# Fitting a minibinder to the strands and loops of an AMMECR1 domain

An exposed hydrophobic patch surrounded by charges poses a double problem. A binder has to cover the nonpolar side chains closely enough to exclude water, while leaving the polar groups around them either solvated or paired. This site on a bacterial AMMECR1 domain-containing protein is such a surface, with phenylalanines, an isoleucine and a methionine lying among acidic residues, arginines and exposed loop backbone.

The target sequence: MPPSTTDLGPRLLARARQAIAHHLGLAVAPADATEPELTARGACFVTLRQRGELRGCIGSVRAQRPLAEDLDTNAVAAASRDPRFPPLTADELDHTEIEVSLLSEPEFLDFADEDALLAQLRPGEDGLILFSGCRSATFLPQVWEQLPQPQDFLAALKRKAGLDPLRRAANLMAARYQVQKWLEAPRA

The starting design, a 91-residue minibinder that faced the site with two helices: SRNRRRLIRAFNIWMELTDLPPGSTAVVRGYKNEDGSVDEVEIHLRASSGKRSSVRARLSSPNLQPRMVDFLEDQKAGNPGVNFKLFFERR

Folding the sequences together gives this model.
Amino acid sequence: MPPSTTDLGPRLLARARQAIAHHLGLAVAPADATEPELTARGACFVTLRQRGELRGCIGSVRAQRPLAEDLDTNAVAAASRDPRFPPLTADELDHTEIEVSLLSEPEFLDFADEDALLAQLRPGEDGLILFSGCRSATFLPQVWEQLPQPQDFLAALKRKAGLDPLRRAANLMAARYQVQKWLEAPRA
Amino acid sequence: SRNRRRLIRAFNIWMELTDLPPGSTAVVRGYKNEDGSVDEVEIHLRASSGKRSSVRARLSSPNLQPRMVDFLEDQKAGNPGVNFKLFFERR
């Protein structure tokens, strides 16, 4: 039987926790990864919560390094280098819940014009990357919560990319991706 | 699917060209149809570190094909520290 991707989540969660614990002096570093899913380039976000409240969230949108390295780095950064929060202390770790979000490989969209692009978007599901020449920007899928209408979503993303949302860009290209999330079981 | 994998591969090729380190060499061939659209791209990269990569991909997306000329020209113009050679070949 082929390996199931449902096993990946628990491994990513455990590795993220170990990376944070190691950073805090509580555990050894995660072992060098050997599994294909962890040695291939990947991009992930690590989100930390305490009692349901955000405590840190750092991640990558571009797959430039092995997933294991990206996970370890982003886990520690979410714990210690999110500027919205003080660094996580060792006392806090047992009260902290970890969520890992794995970004799929982005695919270019094939569209004749912006109306065709809008028709392809899936609110609540798609992350979107826009390119126009050397300008680019992305929105994660969670932005749909604040901008549920595709027209508003695209207009805001064009603005983030430095484009005029009221003008069509002649060389506009777009790619979409999805996010698969795993959350640790609640801690007692 | 084969088409989704082709669009993923095209995006990955695009990412190889973005933010190339100074001192890199990029030799890019775009294969043009009679209407001037590019339906196939061949890319040879040598990073300044010496690492080499090479990819050839056919673009089966009719809306991507016309944009690929401008994209490739924009990448050449946007990477002045790179030895970027861009050729368009006729089919």

All structures and binding effects here were computed, not measured. Each round made one mutation in the best design so far and was judged against that design.

## Round 1: V27->T

The predicted effect of V27->T, in the binder's first strand, was negative. V27 had no steady contact with the target, and the threonine variant could not be placed reliably, so contacts do not explain the result. A hydroxyl here may have disturbed the binder's own packing. Valine stayed.

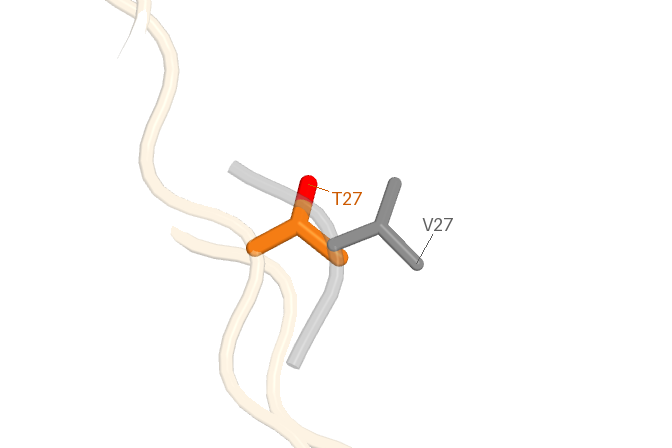
V27->T, with the old side chain gray and the new one orange; target residues, blue in the close-ups, are too distant to appear here. The close-ups each come from a single predicted structure, whose polar contacts are dashed; the discussion ignores those that don't recur across predictions.

## Round 2: R67->W

R67->W, in binder helix 2, had a negative predicted effect. The arginine had hydrogen-bonded to the backbone of target F111, A112 and L172 while resting against F111. With tryptophan, no dependable binding geometry emerged. A rigid indole probably could not replace a flexible side chain that donates hydrogen bonds in several directions, and R67 was retained.

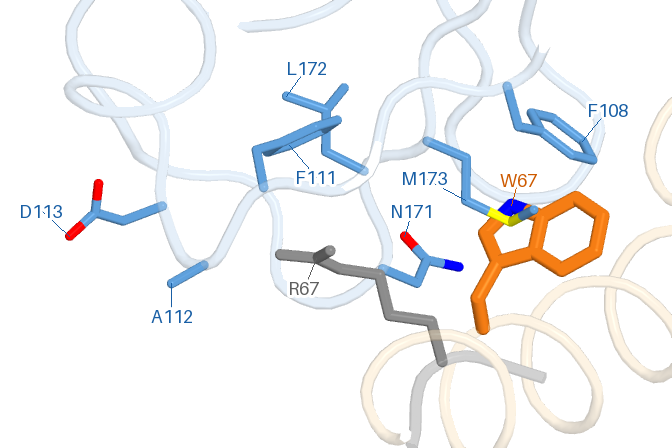
R67->W laid onto the earlier design's pose, among target residues including F111, A112 and L172.

## Round 3: N63->R

For N63->R, also in helix 2, the predicted effect was negative. N63 had hydrogen-bonded to target D110 through both backbone and side chain, and touched F111 and A112. The variant's placement was uncertain, so its contacts could not be read. This version of the interface may have depended on the asparagine's hydrogen bonds. The mutation was dropped.

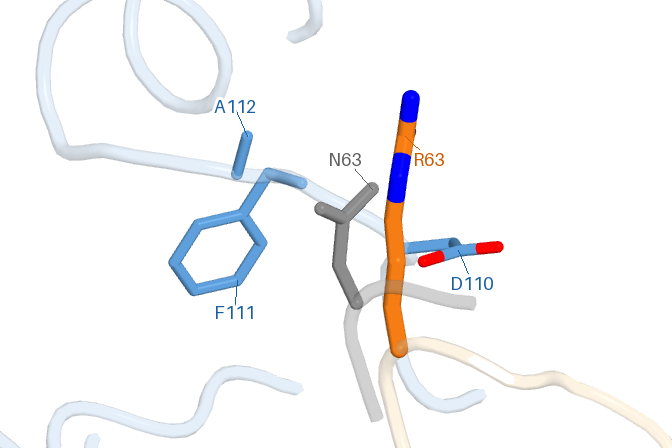
N63->R beside target D110, F111 and A112.

## Round 4: F11->V

In helix 1, F11->V had a positive predicted effect and was carried forward. The phenylalanine had contacted target P106, F108, I129, F131 and A175. Valine kept P106, F108 and A175 and added E107.

Elsewhere, binder W14 reached target M173, binder M15 reached I129, and binder T18 reached C134. Binder R4 and I8 stopped packing against target E107, and binder A10 eased away from F108. The smaller side chain plausibly let the helix settle differently across the hydrophobic patch.

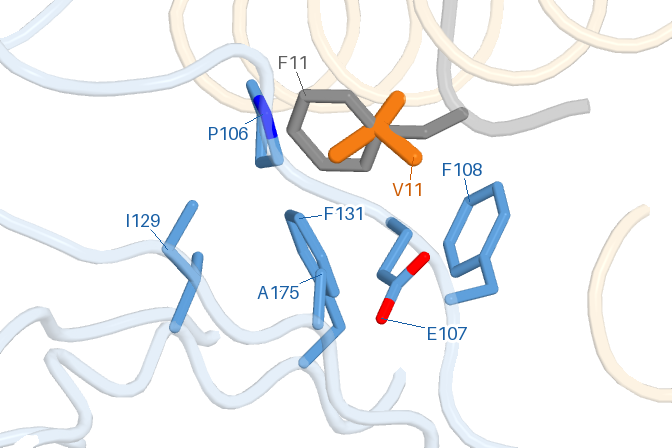
F11->V with target P106, E107, F108, I129, F131 and A175.

## Round 5: M15->V

The predicted effect of M15->V, one turn along helix 1, was strongly negative. Methionine had lain against target R62, I129 and F131, whereas the valine variant had no convincing docked arrangement. Short, branched valine likely lacked the reach and flexibility to cover those hydrophobic strand residues. M15 stayed.

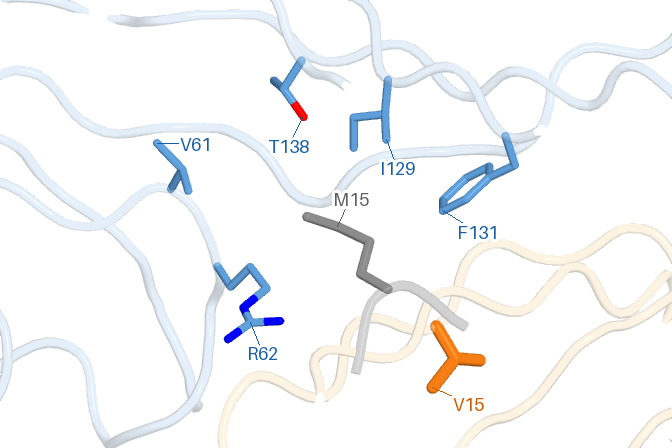
M15->V superimposed on the earlier pose, with target V61, R62, I129, F131 and T138.

## Round 6: W14->L

W14->L, in helix 1, produced a large positive predicted effect and became part of the best design so far. Tryptophan had touched target F108, F131 and M173, and leucine held on to the phenylalanines. Binder L7 gained contact with target F108, and binder I8 with E107. Binder N63 lost its backbone hydrogen bond to target D110 but gained one to the backbone of F111.

There were other losses, between binder V11 and target E107 and between binder T18 and target C134. On balance, leucine seems to have fitted the aromatic surface with less crowding.

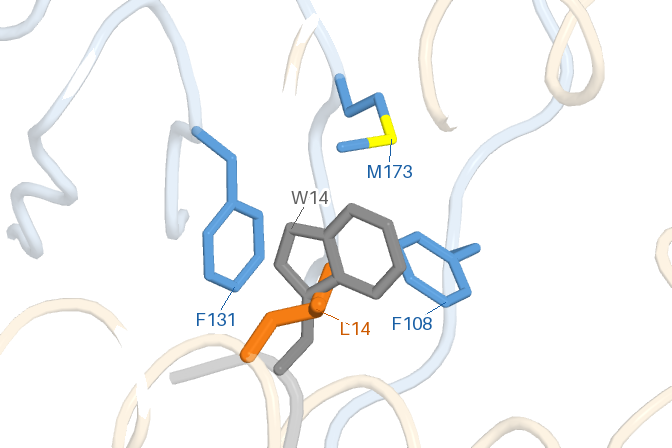
W14->L facing target F108, F131 and M173.

## Round 7: L7->F

With L7->F in helix 1, the predicted effect was negative. Leucine had leaned on target F108, but phenylalanine found no lasting partner. Binder I8 also lost target E107, although binder V11 picked it up and binder S61 met target D110. The ring may have been unable to fit where leucine had, so L7 remained.

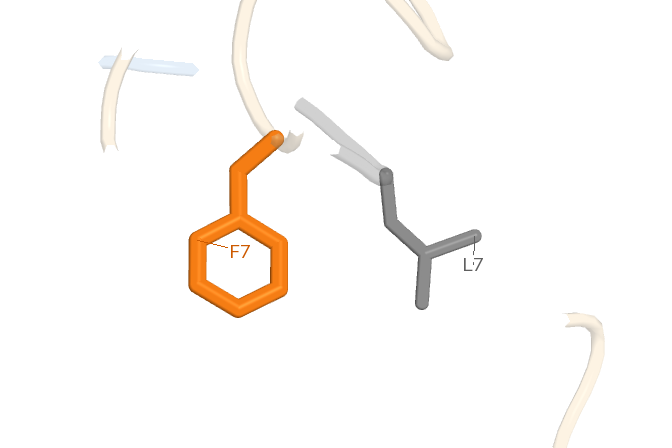
L7->F, with the old binder laid onto the new pose and no target residue near enough to draw.

## Round 8: A10->L

The helix 1 mutation A10->L was predicted to be neutral. Alanine had only grazed target F108. Leucine made fuller contact, but binder M68 lost its own contact with that ring. One hydrophobic partner apparently replaced another, and alanine was kept.

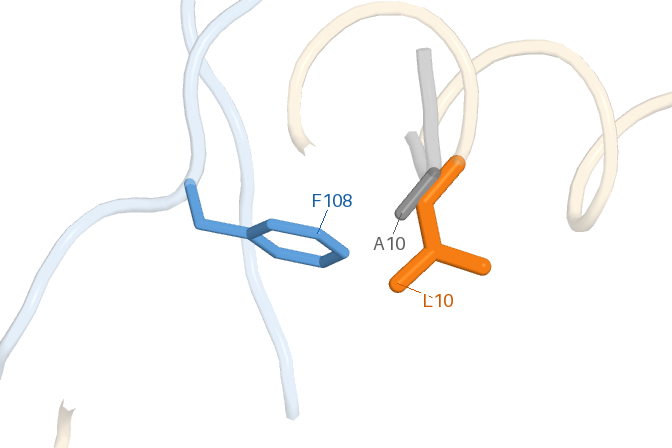
A10->L next to target F108.

## Round 9: E16->Q

E16->Q, in helix 1, made no appreciable predicted difference and was not adopted. Glutamate had been at the very edge of target R62, and glutamine sat against it more fully. Closer packing may have offset the lost charge, or neither may have mattered much.

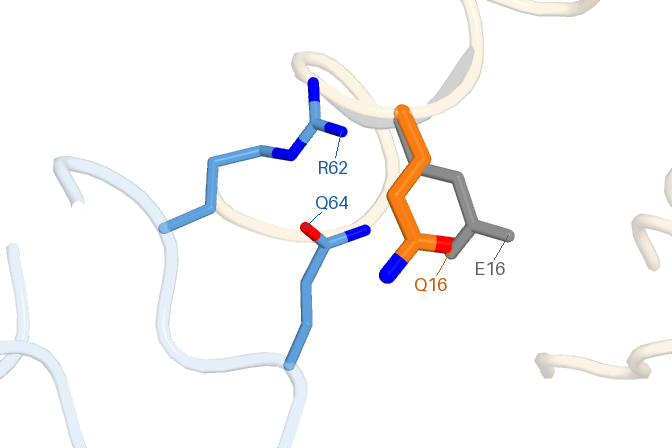
E16->Q near target R62 and Q64.

## Round 10: D19->L

The predicted effect of D19->L, farther along helix 1, was neutral. Aspartate's salt bridge with target R62 gave way to a glancing leucine contact. Exposed salt bridges often contribute little because water competes for both charges, which could explain the tolerance. D19 stayed.

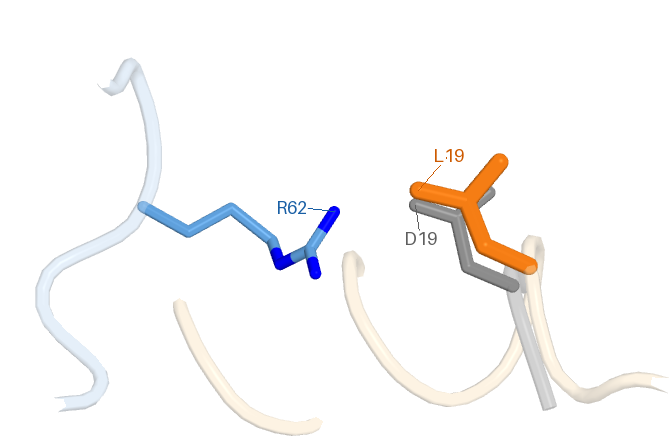
D19->L alongside target R62.

## Round 11: N63->R

Tried in a binder now carrying V11 and L14, N63->R had a neutral predicted effect. Asparagine had hydrogen-bonded to target D110 and the F111 backbone. Arginine instead formed a salt bridge with D110 and lay against F111 and A112, apparently an even trade, and N63 remained.

The same mutation had been negative in round 3. Perhaps the refitted helix 1 made the complex less dependent on this helix 2 position.

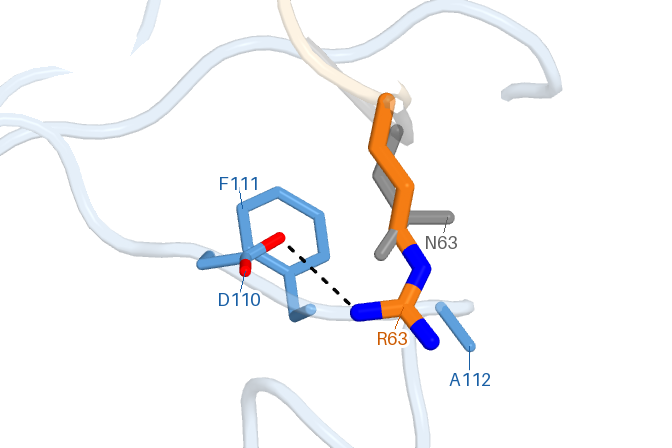
N63->R at the target loop bearing D110, F111 and A112.

## Round 12: F71->K

F71->K, in helix 2, had a strongly negative predicted effect and was discarded. The phenylalanine had covered target F131, S132, G133 and M173, and the lysine variant could not be positioned with confidence. Lysine probably both removed a broad nonpolar face and brought a charge to a patch with no acidic partner.

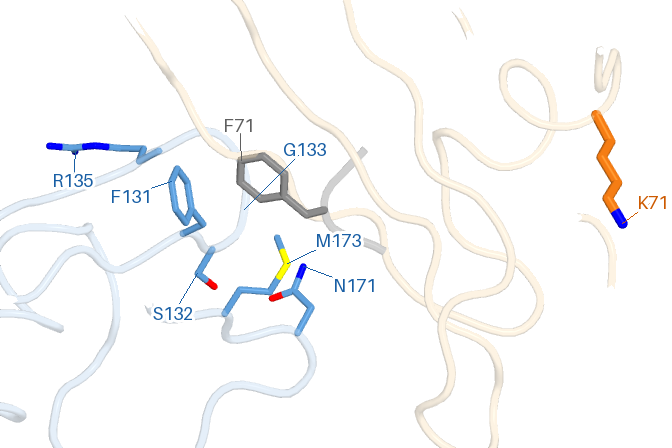
F71->K overlaid on the earlier pose, with target residues including F131, S132, G133 and M173.

## Round 13: D74->Q

Predicted binding was essentially unchanged by D74->Q in helix 2. Both side chains rested on target G133, suggesting that this loop contact needed no negative charge. The best design so far kept its aspartate.

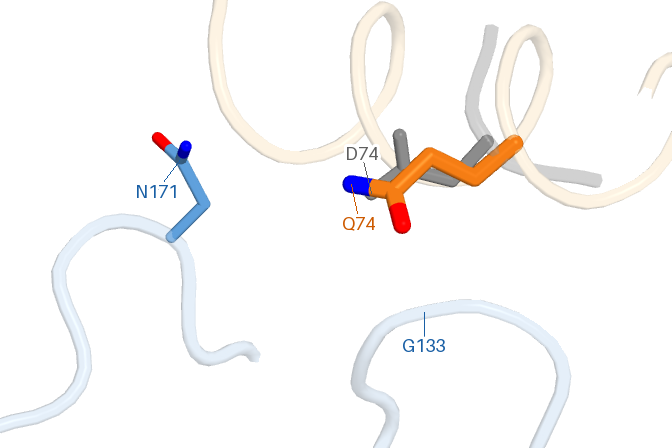
D74->Q with target G133 and N171.

## Round 14: I8->A

For I8->A, in helix 1, the predicted effect was positive, and the mutation was kept. Isoleucine had touched target E105, P106 and E107, and alanine gave up only E107. Meanwhile, binder R9 came against target R41, and binder N12 against target R62 and A63. Alanine favors helices, and its small size may have let its neighbors approach the target while removing nonpolar bulk from an acidic edge.

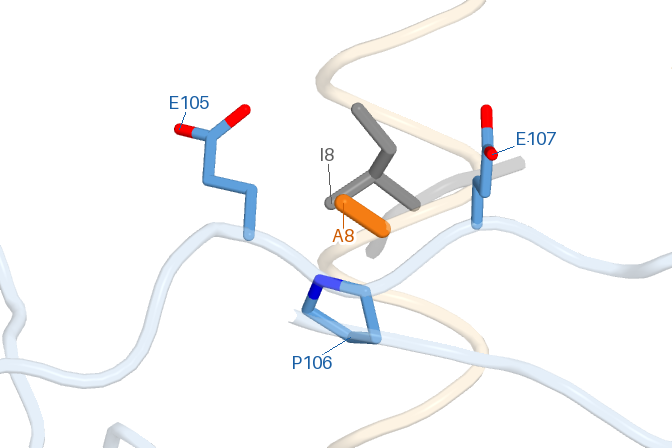
I8->A beside target E105, P106 and E107.

## Round 15: Q75->F

Q75->F, in helix 2, was neutral in predicted effect. Glutamine had touched target C134 and hydrogen-bonded to its backbone, while phenylalanine kept only the packing. Binder F71 gained contact with C134, but binder M68 lost target F108. These shifts seemed to cancel, and Q75 stayed.

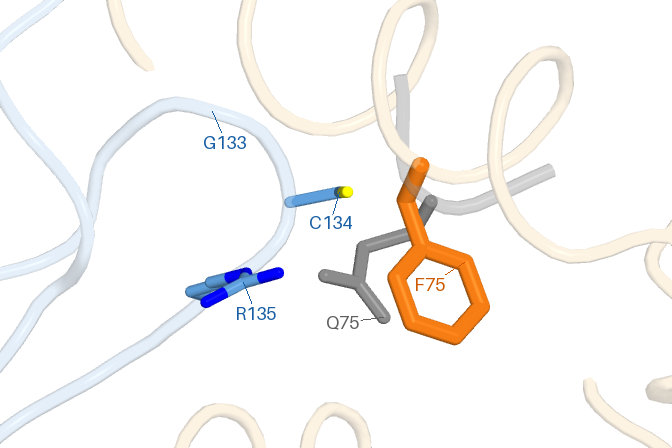
Q75->F near target G133, C134 and R135.

## Round 16: D70->S

No clear predicted effect followed from D70->S in helix 2. Serine, like aspartate, touched target N171 and hydrogen-bonded to it, so a small uncharged polar group appeared to do the same job. The mutation was not carried forward.

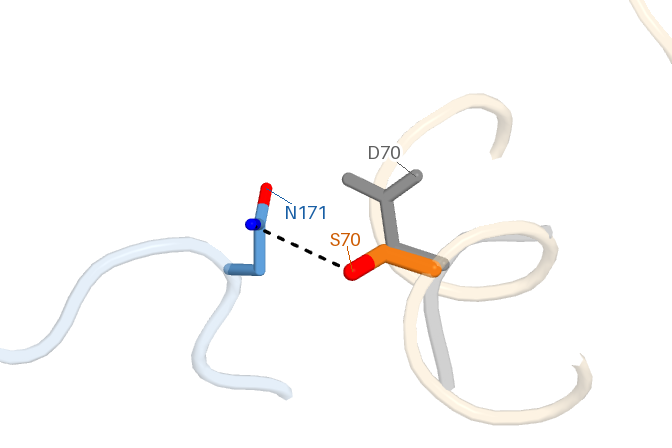
D70->S opposite target N171.

## Round 17: E16->Q

Repeated with A8 in the binder, E16->Q again had a neutral predicted effect. This time both glutamate and glutamine lay against target R62. Binder N12 gained a hydrogen bond to the backbone of target A63, without evident benefit, and E16 stayed.

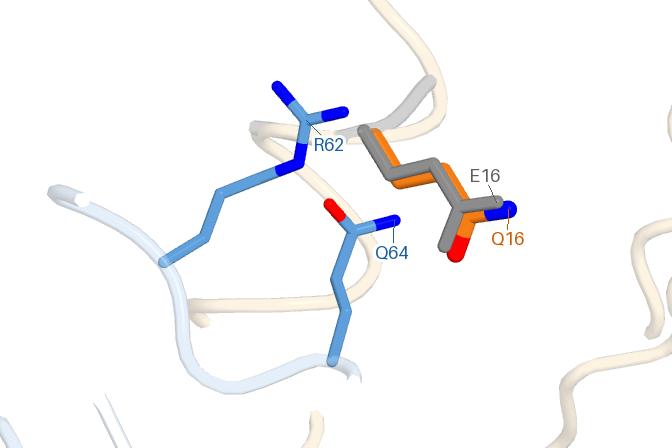
E16->Q with target loop residues R62 and Q64.

## Round 18: E16->Y

The predicted effect of E16->Y was neutral. Tyrosine took over glutamate's contact with target R62, and binder N12 again hydrogen-bonded to the target's A63 backbone. Acid, amide and aromatic side chains all fared alike, suggesting a permissive position. Glutamate was retained.

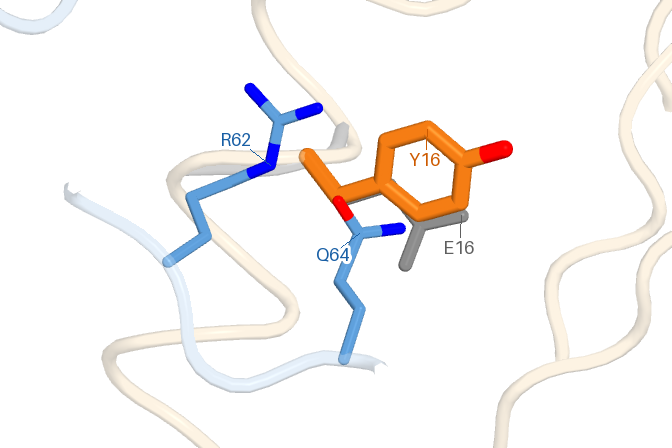
E16->Y beside target R62 and Q64.

## The best design overall

The best design combined F11->V, W14->L and I8->A. Its interface was modelled with confidence, and its predicted binding was far better than that of the start.

Its sequence: SRNRRRLARAVNILMELTDLPPGSTAVVRGYKNEDGSVDEVEIHLRASSGKRSSVRARLSSPNLQPRMVDFLEDQKAGNPGVNFKLFFERR

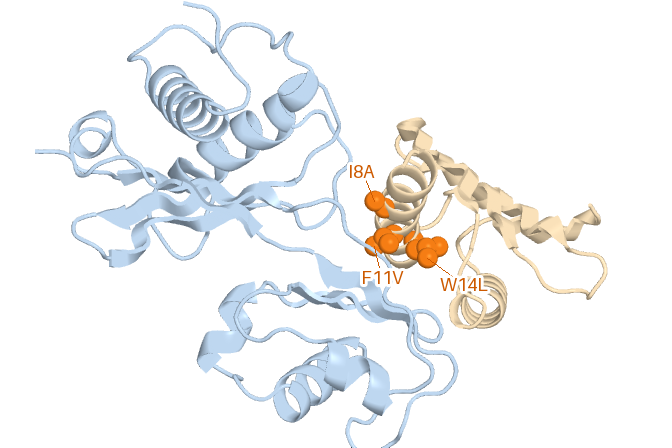
The final complex, with the target pale blue, the binder pale orange, and the side chains from I8->A, F11->V and W14->L as orange spheres.

## What this target wants from a binder

The predictions favored compact nonpolar side chains along helix 1. Binder A8 sat by target E105 and P106, binder V11 by P106, F108, F131 and A175, and binder L7 and L14 against F108. Larger residues fared worse at each of these positions. Smaller was not always better, however: binder position 15 preferred long, flexible methionine to valine, probably to reach target I129 and F131.

On helix 2, the predictions favored an aromatic ring at position 71, over target F131 and M173, and arginine at 67, donating hydrogen bonds to the target backbone at F111 and A112. Asparagine was the safer choice at binder position 63, where tolerance of arginine depended on the rest of the design. Binder positions 10, 16, 19, 70, 74 and 75 accepted the substitutions tried, with no clear gain.

The choices to avoid, by these predictions, were bulky aromatics at binder positions 7, 11, 14 and 67, a short side chain at 15, lysine at 71 and, away from the interface, threonine at 27.